# Side chains at the interface of a minibinder and an HTH domain protein

The target was an HTH domain protein from Halobacteria.

Target sequence: MRTVRDDEGNRYLLLKRSAESSRVRDPETGEERHVENDALSPVEGESPLETAARGVPPNVRRVVTVAHDDRSLGLLAEIADRGPVGVRTLLDAYDLCESDLHGLLAEFRAAALIEEARVAGERGYAATEETVAALSVLRD

Starting minibinder: NENERFNAYLANFSDAELMAAFEYLKREHPGQYAEHYERAMAMVRSGDPDKITMAKYALGVYALRFGVDVRQFKQ

Nothing here was measured: every structure and every effect on binding is a computed prediction.

## Helices 3 and 4 against the target's helix and strands

The first variant, D50->F, gave a large predicted loss relative to the starting design, which remained the parent. On binder helix 4, D50 had rested against target R123 and formed a salt bridge with it. With phenylalanine there, the binder could not be placed reliably. Removing the charge pair may have been the cause, but there were no trustworthy new contacts to examine.

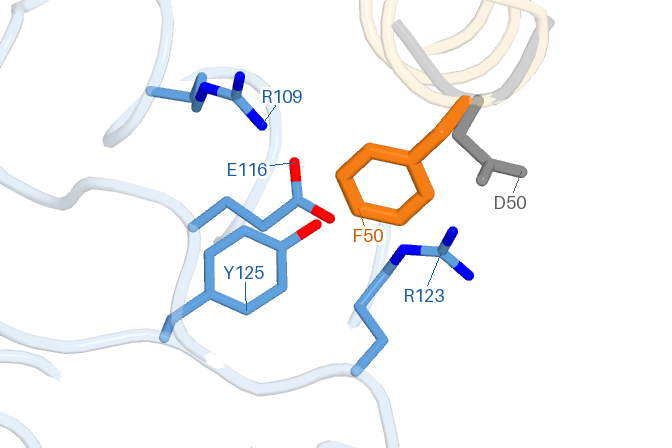
D50->F laid onto the parent's pose, with the old side chain in gray, the new one in orange and target R109, E116, R123 and Y125 in blue. Dashes in these pictures mark polar contacts in a single prediction; the description keeps to bonds found in a majority of the models.

Y57->S, further along helix 4, underperformed in silico. The tyrosine had packed against target H102, whereas serine only grazed H102 and A106. Binder N1 picked up a hydrogen bond to target S99, which apparently did not make up for the lost packing.

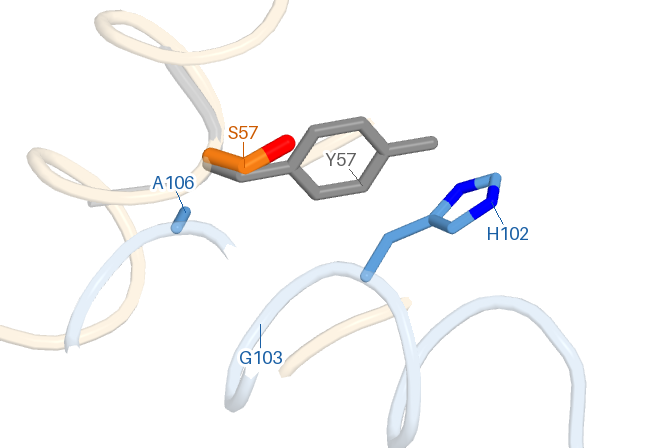
Y57->S beside target H102, G103 and A106.

On helix 3, R39->K was predicted to weaken binding greatly. The arginine had hydrogen-bonded to the backbone of target A110 and lain against A110 and A112, despite the like charge of target R62 nearby. The lysine variant yielded no dependable complex. Since lysine retained the positive charge, the reach and hydrogen-bonding geometry of arginine probably mattered more than charge alone.

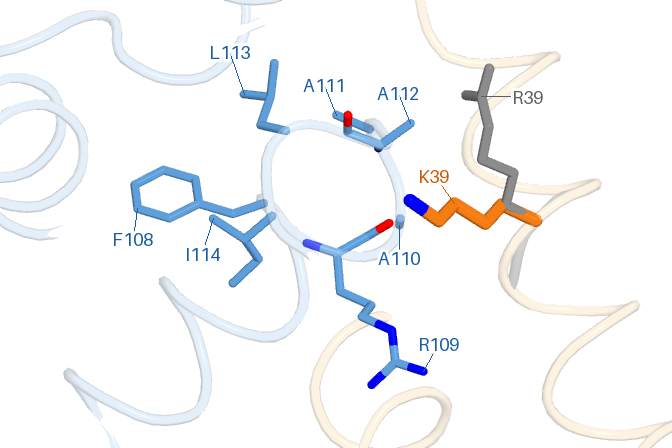
R39->K laid onto the parent's pose, with target residues F108 through I114.

M54->E, on helix 4, produced a predicted gain and became the new parent. Methionine had packed among target L105, A106, R109 and Y125. Glutamate instead made a salt bridge with R109 and a hydrogen bond to Y125, while binder Q32 gained a hydrogen bond to target T65. Although the site had accommodated a nonpolar side chain, its arginine and tyrosine seemed better served by a carboxylate that could engage both polar groups.

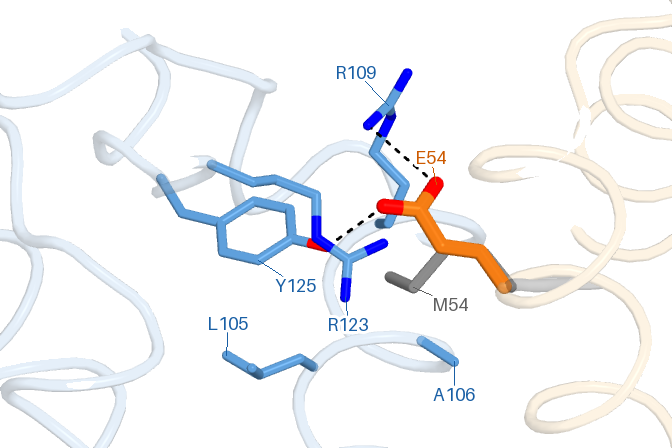
M54->E among target L105, A106, R109, R123 and Y125.

With E54->Q, the binder was predicted to bind much more weakly, so glutamate stayed. Glutamine hydrogen-bonded to target R109 and Y125 and packed against A106 and R109, but a neutral amide could not form the salt bridge. Binder V61 and Y62 also lost contact with target E107, and the bond from Q32 to target T65 disappeared. Because the two side chains are nearly the same shape, the comparison pointed to the negative charge as the useful feature.

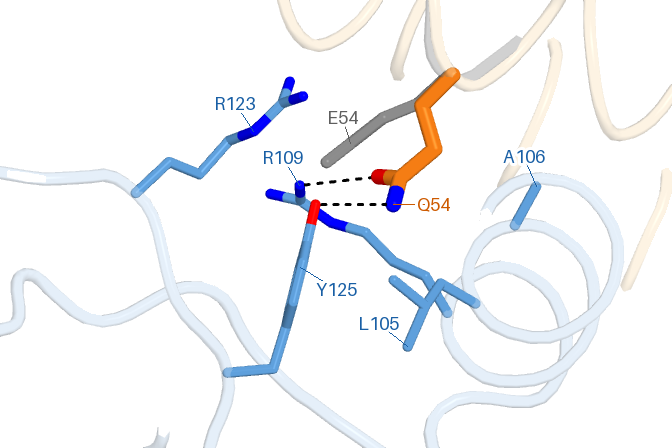
E54->Q with target A106, R109 and Y125 and their neighbors.

A58->F, one turn along helix 4, underperformed by a wide margin in silico. In the parent, alanine had only brushed target A106, and the variant had no reliable docked arrangement. A light contact need not mean there is room to fill, and the ring was plausibly too bulky for the gap between the two helices.

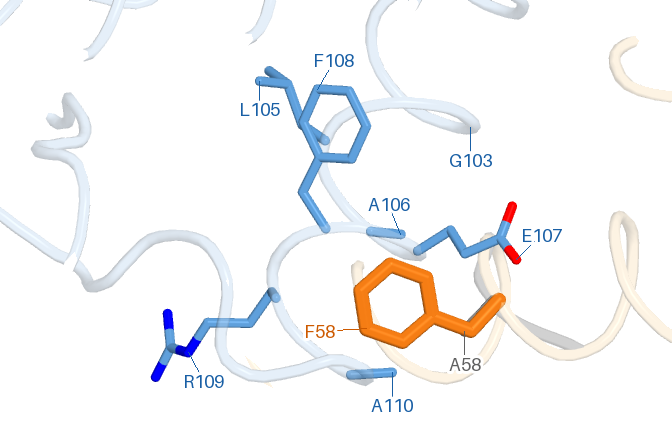
A58->F laid onto the parent's pose, facing the target helix around G103, A106, E107 and A110.

A large predicted loss followed from Y57->N. Asparagine still sat against target H102, as tyrosine had, so the contacts did not explain the result. The parent kept Y57.

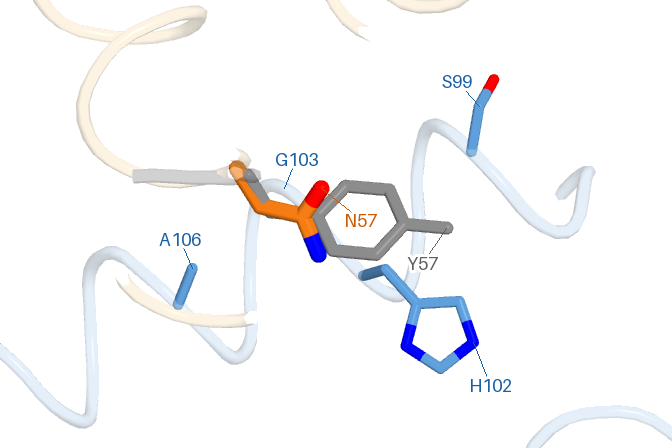
Y57->N near target S99, H102, G103 and A106.

## Helix 3 and the loop before it

R39->V was predicted to weaken binding and was not kept. Valine held on to target A110, but it had neither the hydrogen bond to that residue's backbone nor the contact with A112. Binder Y62 also came away from target E107. Together with the lysine variant, this suggested that the position benefited from arginine's combination of a long stalk and a flat, hydrogen-donating tip.

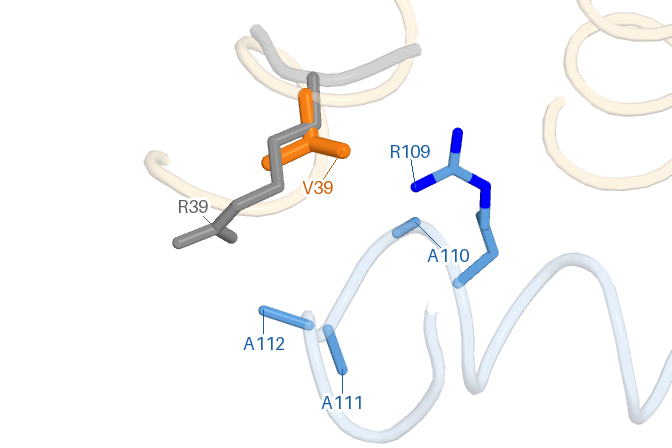
R39->V next to target R109, A110, A111 and A112.

The loop mutation Q32->P outperformed the parent in silico and was carried forward with E54. Glutamine's hydrogen bond to target T65 gave way to proline packing against the same residue, and binder A58 settled more closely onto target A106. Proline restricts the backbone, so it may have steadied the loop leading into helix 3, although the contacts alone could not establish that.

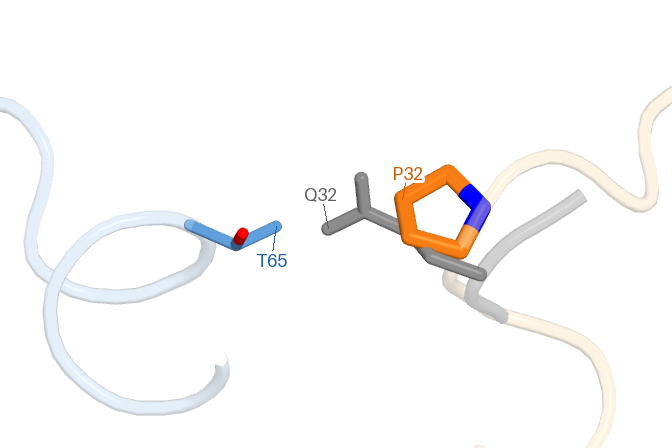
Q32->P beside target T65.

H36->L, on helix 3, brought a large predicted loss. Histidine had lain across target A110 and A111; leucine contacted R62, A111 and A112 instead, and the binder shifted on the target. In the new position, binder Y57 reached target R109 and V61 reached target A106. However, N3 lost its hydrogen bond to target D100, and R39 and M43 lost their packing against target A110 and R109, respectively. A more hydrophobic residue might seem a natural match for an alanine patch, but here it appeared to draw the interface out of register.

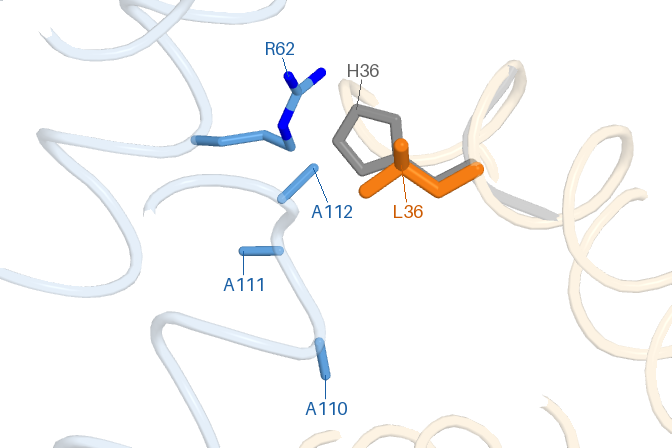
H36->L with the old binder laid onto the new pose, showing target R62, A110, A111 and A112.

## The R109 and Y125 patch, and helix 1

The double mutation M43->F/D50->F was predicted to strengthen binding, and this variant became the parent. On helix 3, F43 packed against target R109 as methionine had. On helix 4, D50 had contacted only target R123, whereas F50 spread across E116, R123 and Y125 on the target's strands. The close approach of like charges between binder K51 and target R109 also went away.

Aromatic rings can lie favorably against arginine and tyrosine, which may explain the gain, but neither mutation could be credited separately. D50->F alone had fared very poorly in the starting design, where it removed a salt bridge that D50 no longer made in this parent. The difference could have come from F43, from E54 and P32, or from their combination.

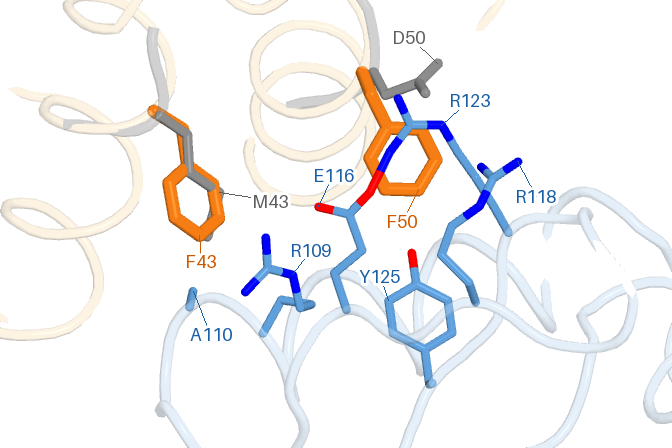
M43->F/D50->F with target R109, A110, E116, R118, R123 and Y125.

N3->D/E54->M fell far below the parent in silico. On helix 1, N3 had touched target S99 and hydrogen-bonded to D100, while E54 had supplied the salt bridge to target R109 and the hydrogen bond to Y125. No credible placement emerged for the variant. It put a negative charge where target D100 could repel it and also removed the charge partner of R109; either change, or both, could have been responsible.

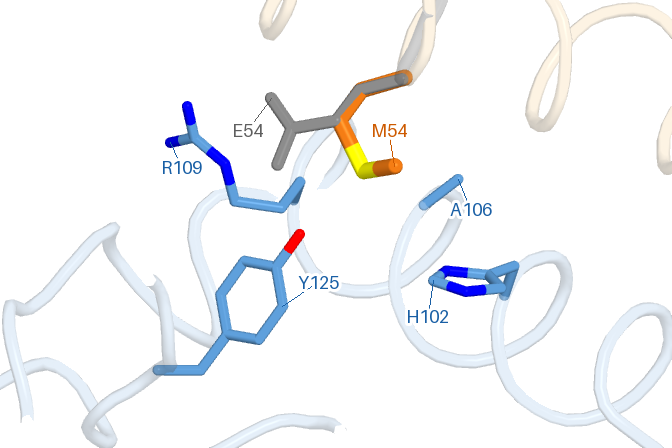
The E54->M mutation laid onto the parent's pose, with target H102, A106, R109 and Y125.

## Position 36 and the alanine patch

H36->V was predicted to bind far more weakly than the parent. Valine kept histidine's contact with target A111 but traded A110 for R62, and binder A58 lost its packing against target A106. As with leucine, a branched hydrophobic side chain ended up away from A110 and next to the target's arginine.

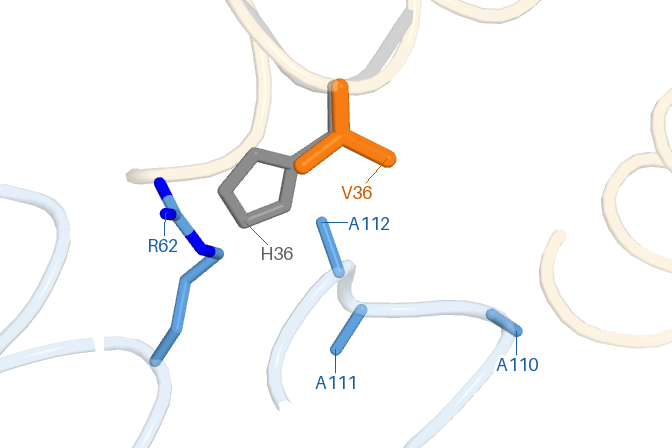
H36->V with the old binder laid onto the new pose, near target R62, A110, A111 and A112.

H36->S left predicted binding about the same, and the parent was retained. Serine stayed against target A110 while giving up A111, and binder N1 gained a hydrogen bond to target S99. The histidine ring therefore looked dispensable. Histidine and serine were both polar and both contacted A110 without packing against R62, which may have been what separated them from leucine and valine.

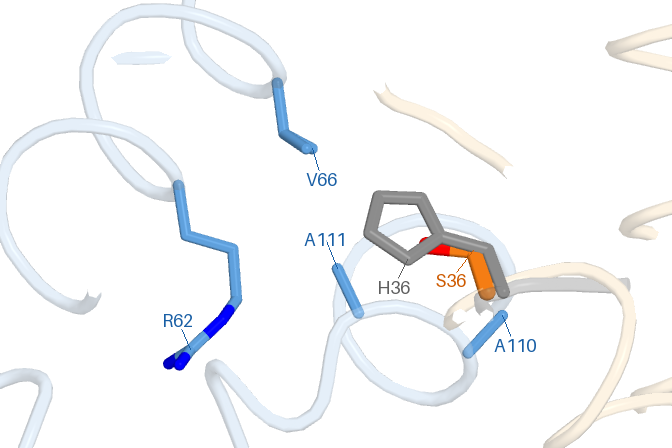
H36->S among target R62, V66, A110 and A111.

## Position 57 opposite target H102

Y57->H performed on a par with the parent in silico and was not adopted. Histidine took over tyrosine's packing against target H102, a reasonable exchange of one flat ring for another. The hydrogen bond from binder N1 to target S99 appeared here too.

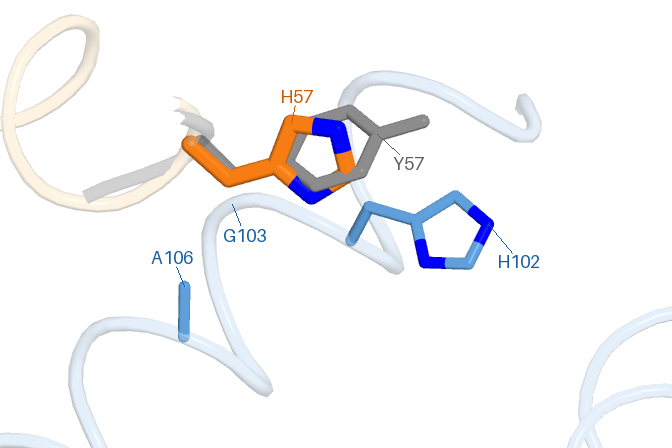
Y57->H facing target H102, G103 and A106.

For Y57->T, there was no clear predicted gain or loss, so tyrosine again stayed. Threonine maintained the contact with target H102 and added A106, while binder N1 hydrogen-bonded to target S99 and E4 packed against it. A ring was evidently not required, and threonine's methyl group may have provided nonpolar contact that serine and asparagine supplied less well. Those two were tested on earlier parents, however, so the comparison was imperfect.

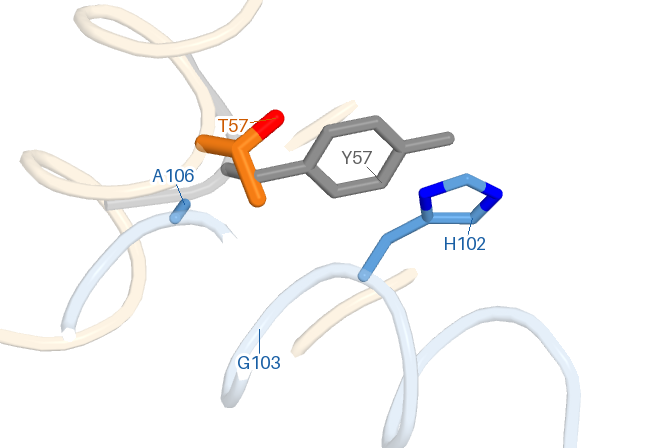
Y57->T alongside target H102, G103 and A106.

## The edges near target E116 and D100

K51->W, on helix 4, resulted in a large predicted loss. Lysine had made only glancing contact with target R109, whereas tryptophan packed against both R109 and E116, and binder D48 gained a salt bridge to target R123. At the same time, E54 lost its salt bridge and packing with target R109, binder R39 ended up near that same positive charge, and A58 came off target A106. The bulky ring seemed to have gained its contacts at the expense of a more valuable one, consistent with the glutamine result at position 54.

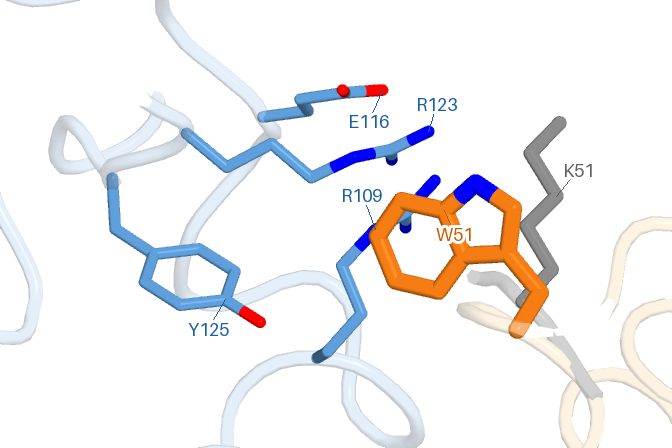
K51->W with target R109, E116, R123 and Y125.

N3->Q, on helix 1, was essentially neutral in silico and left the parent in place. Glutamine still touched target S99 but lacked asparagine's hydrogen bond to D100, while binder N1 gained one to S99. Either the bond from position 3 contributed little, or the new one compensated for it.

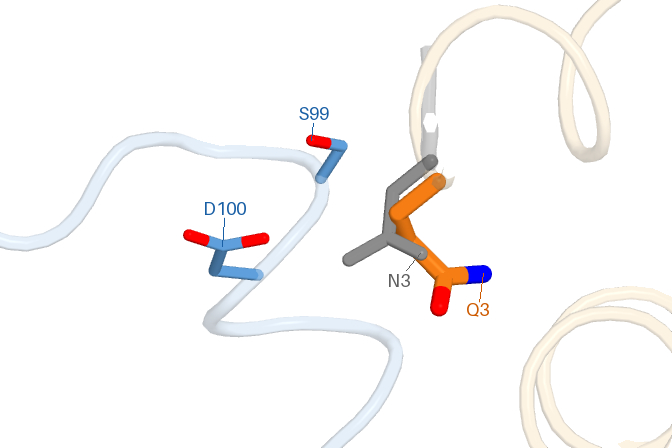
N3->Q beside target S99 and D100.

## The resulting interface

The best design overall was Q32->P/M43->F/D50->F/M54->E, which was predicted to bind much more tightly than the starting minibinder and had a confidently modelled interface.

Final sequence: NENERFNAYLANFSDAELMAAFEYLKREHPGPYAEHYERAMAFVRSGDPFKITEAKYALGVYALRFGVDVRQFKQ

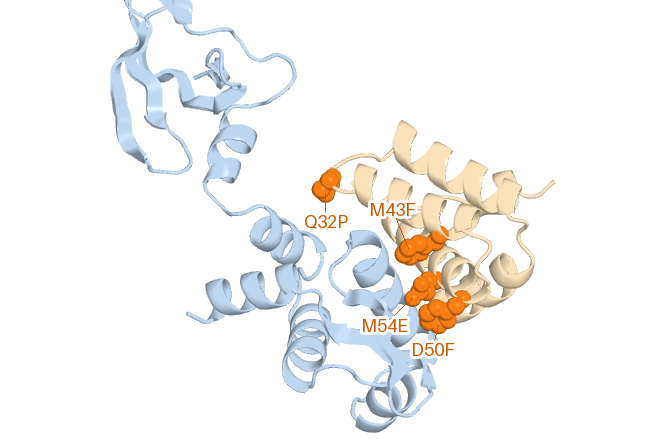
The whole final complex, with the target in pale blue, the binder in pale orange and the side chains that differ from the start as orange spheres.

The predictions favored a binder whose helices 3 and 4 covered the target from H102 to A112 and extended onto the neighboring strands. The clearest preferences were for glutamate at binder position 54, paired with target R109 and Y125, and for arginine at 39, bonded to the backbone of target A110. Proline was favored at 32, against target T65. Phenylalanines at 43 and 50 were favored when introduced together with E54 and P32 already present, covering target R109 and the E116, R123 and Y125 surface.

Other positions allowed some choice. Binder position 36 accepted histidine or serine, 57 accepted tyrosine, histidine or threonine, and 3 accepted either asparagine or glutamine. Binder V61 lay against target G103, Y62 packed against target E107 and R65 formed a salt bridge with it, but these three were never varied.

The predictions argued against lysine or valine at 39, branched hydrophobic residues at 36, serine or asparagine at 57, and losing the negative charge at 54. They also disfavored bulk in two places: position 58, where alanine fitted against target A106, and position 51, where tryptophan cost E54 its salt bridge to target R109.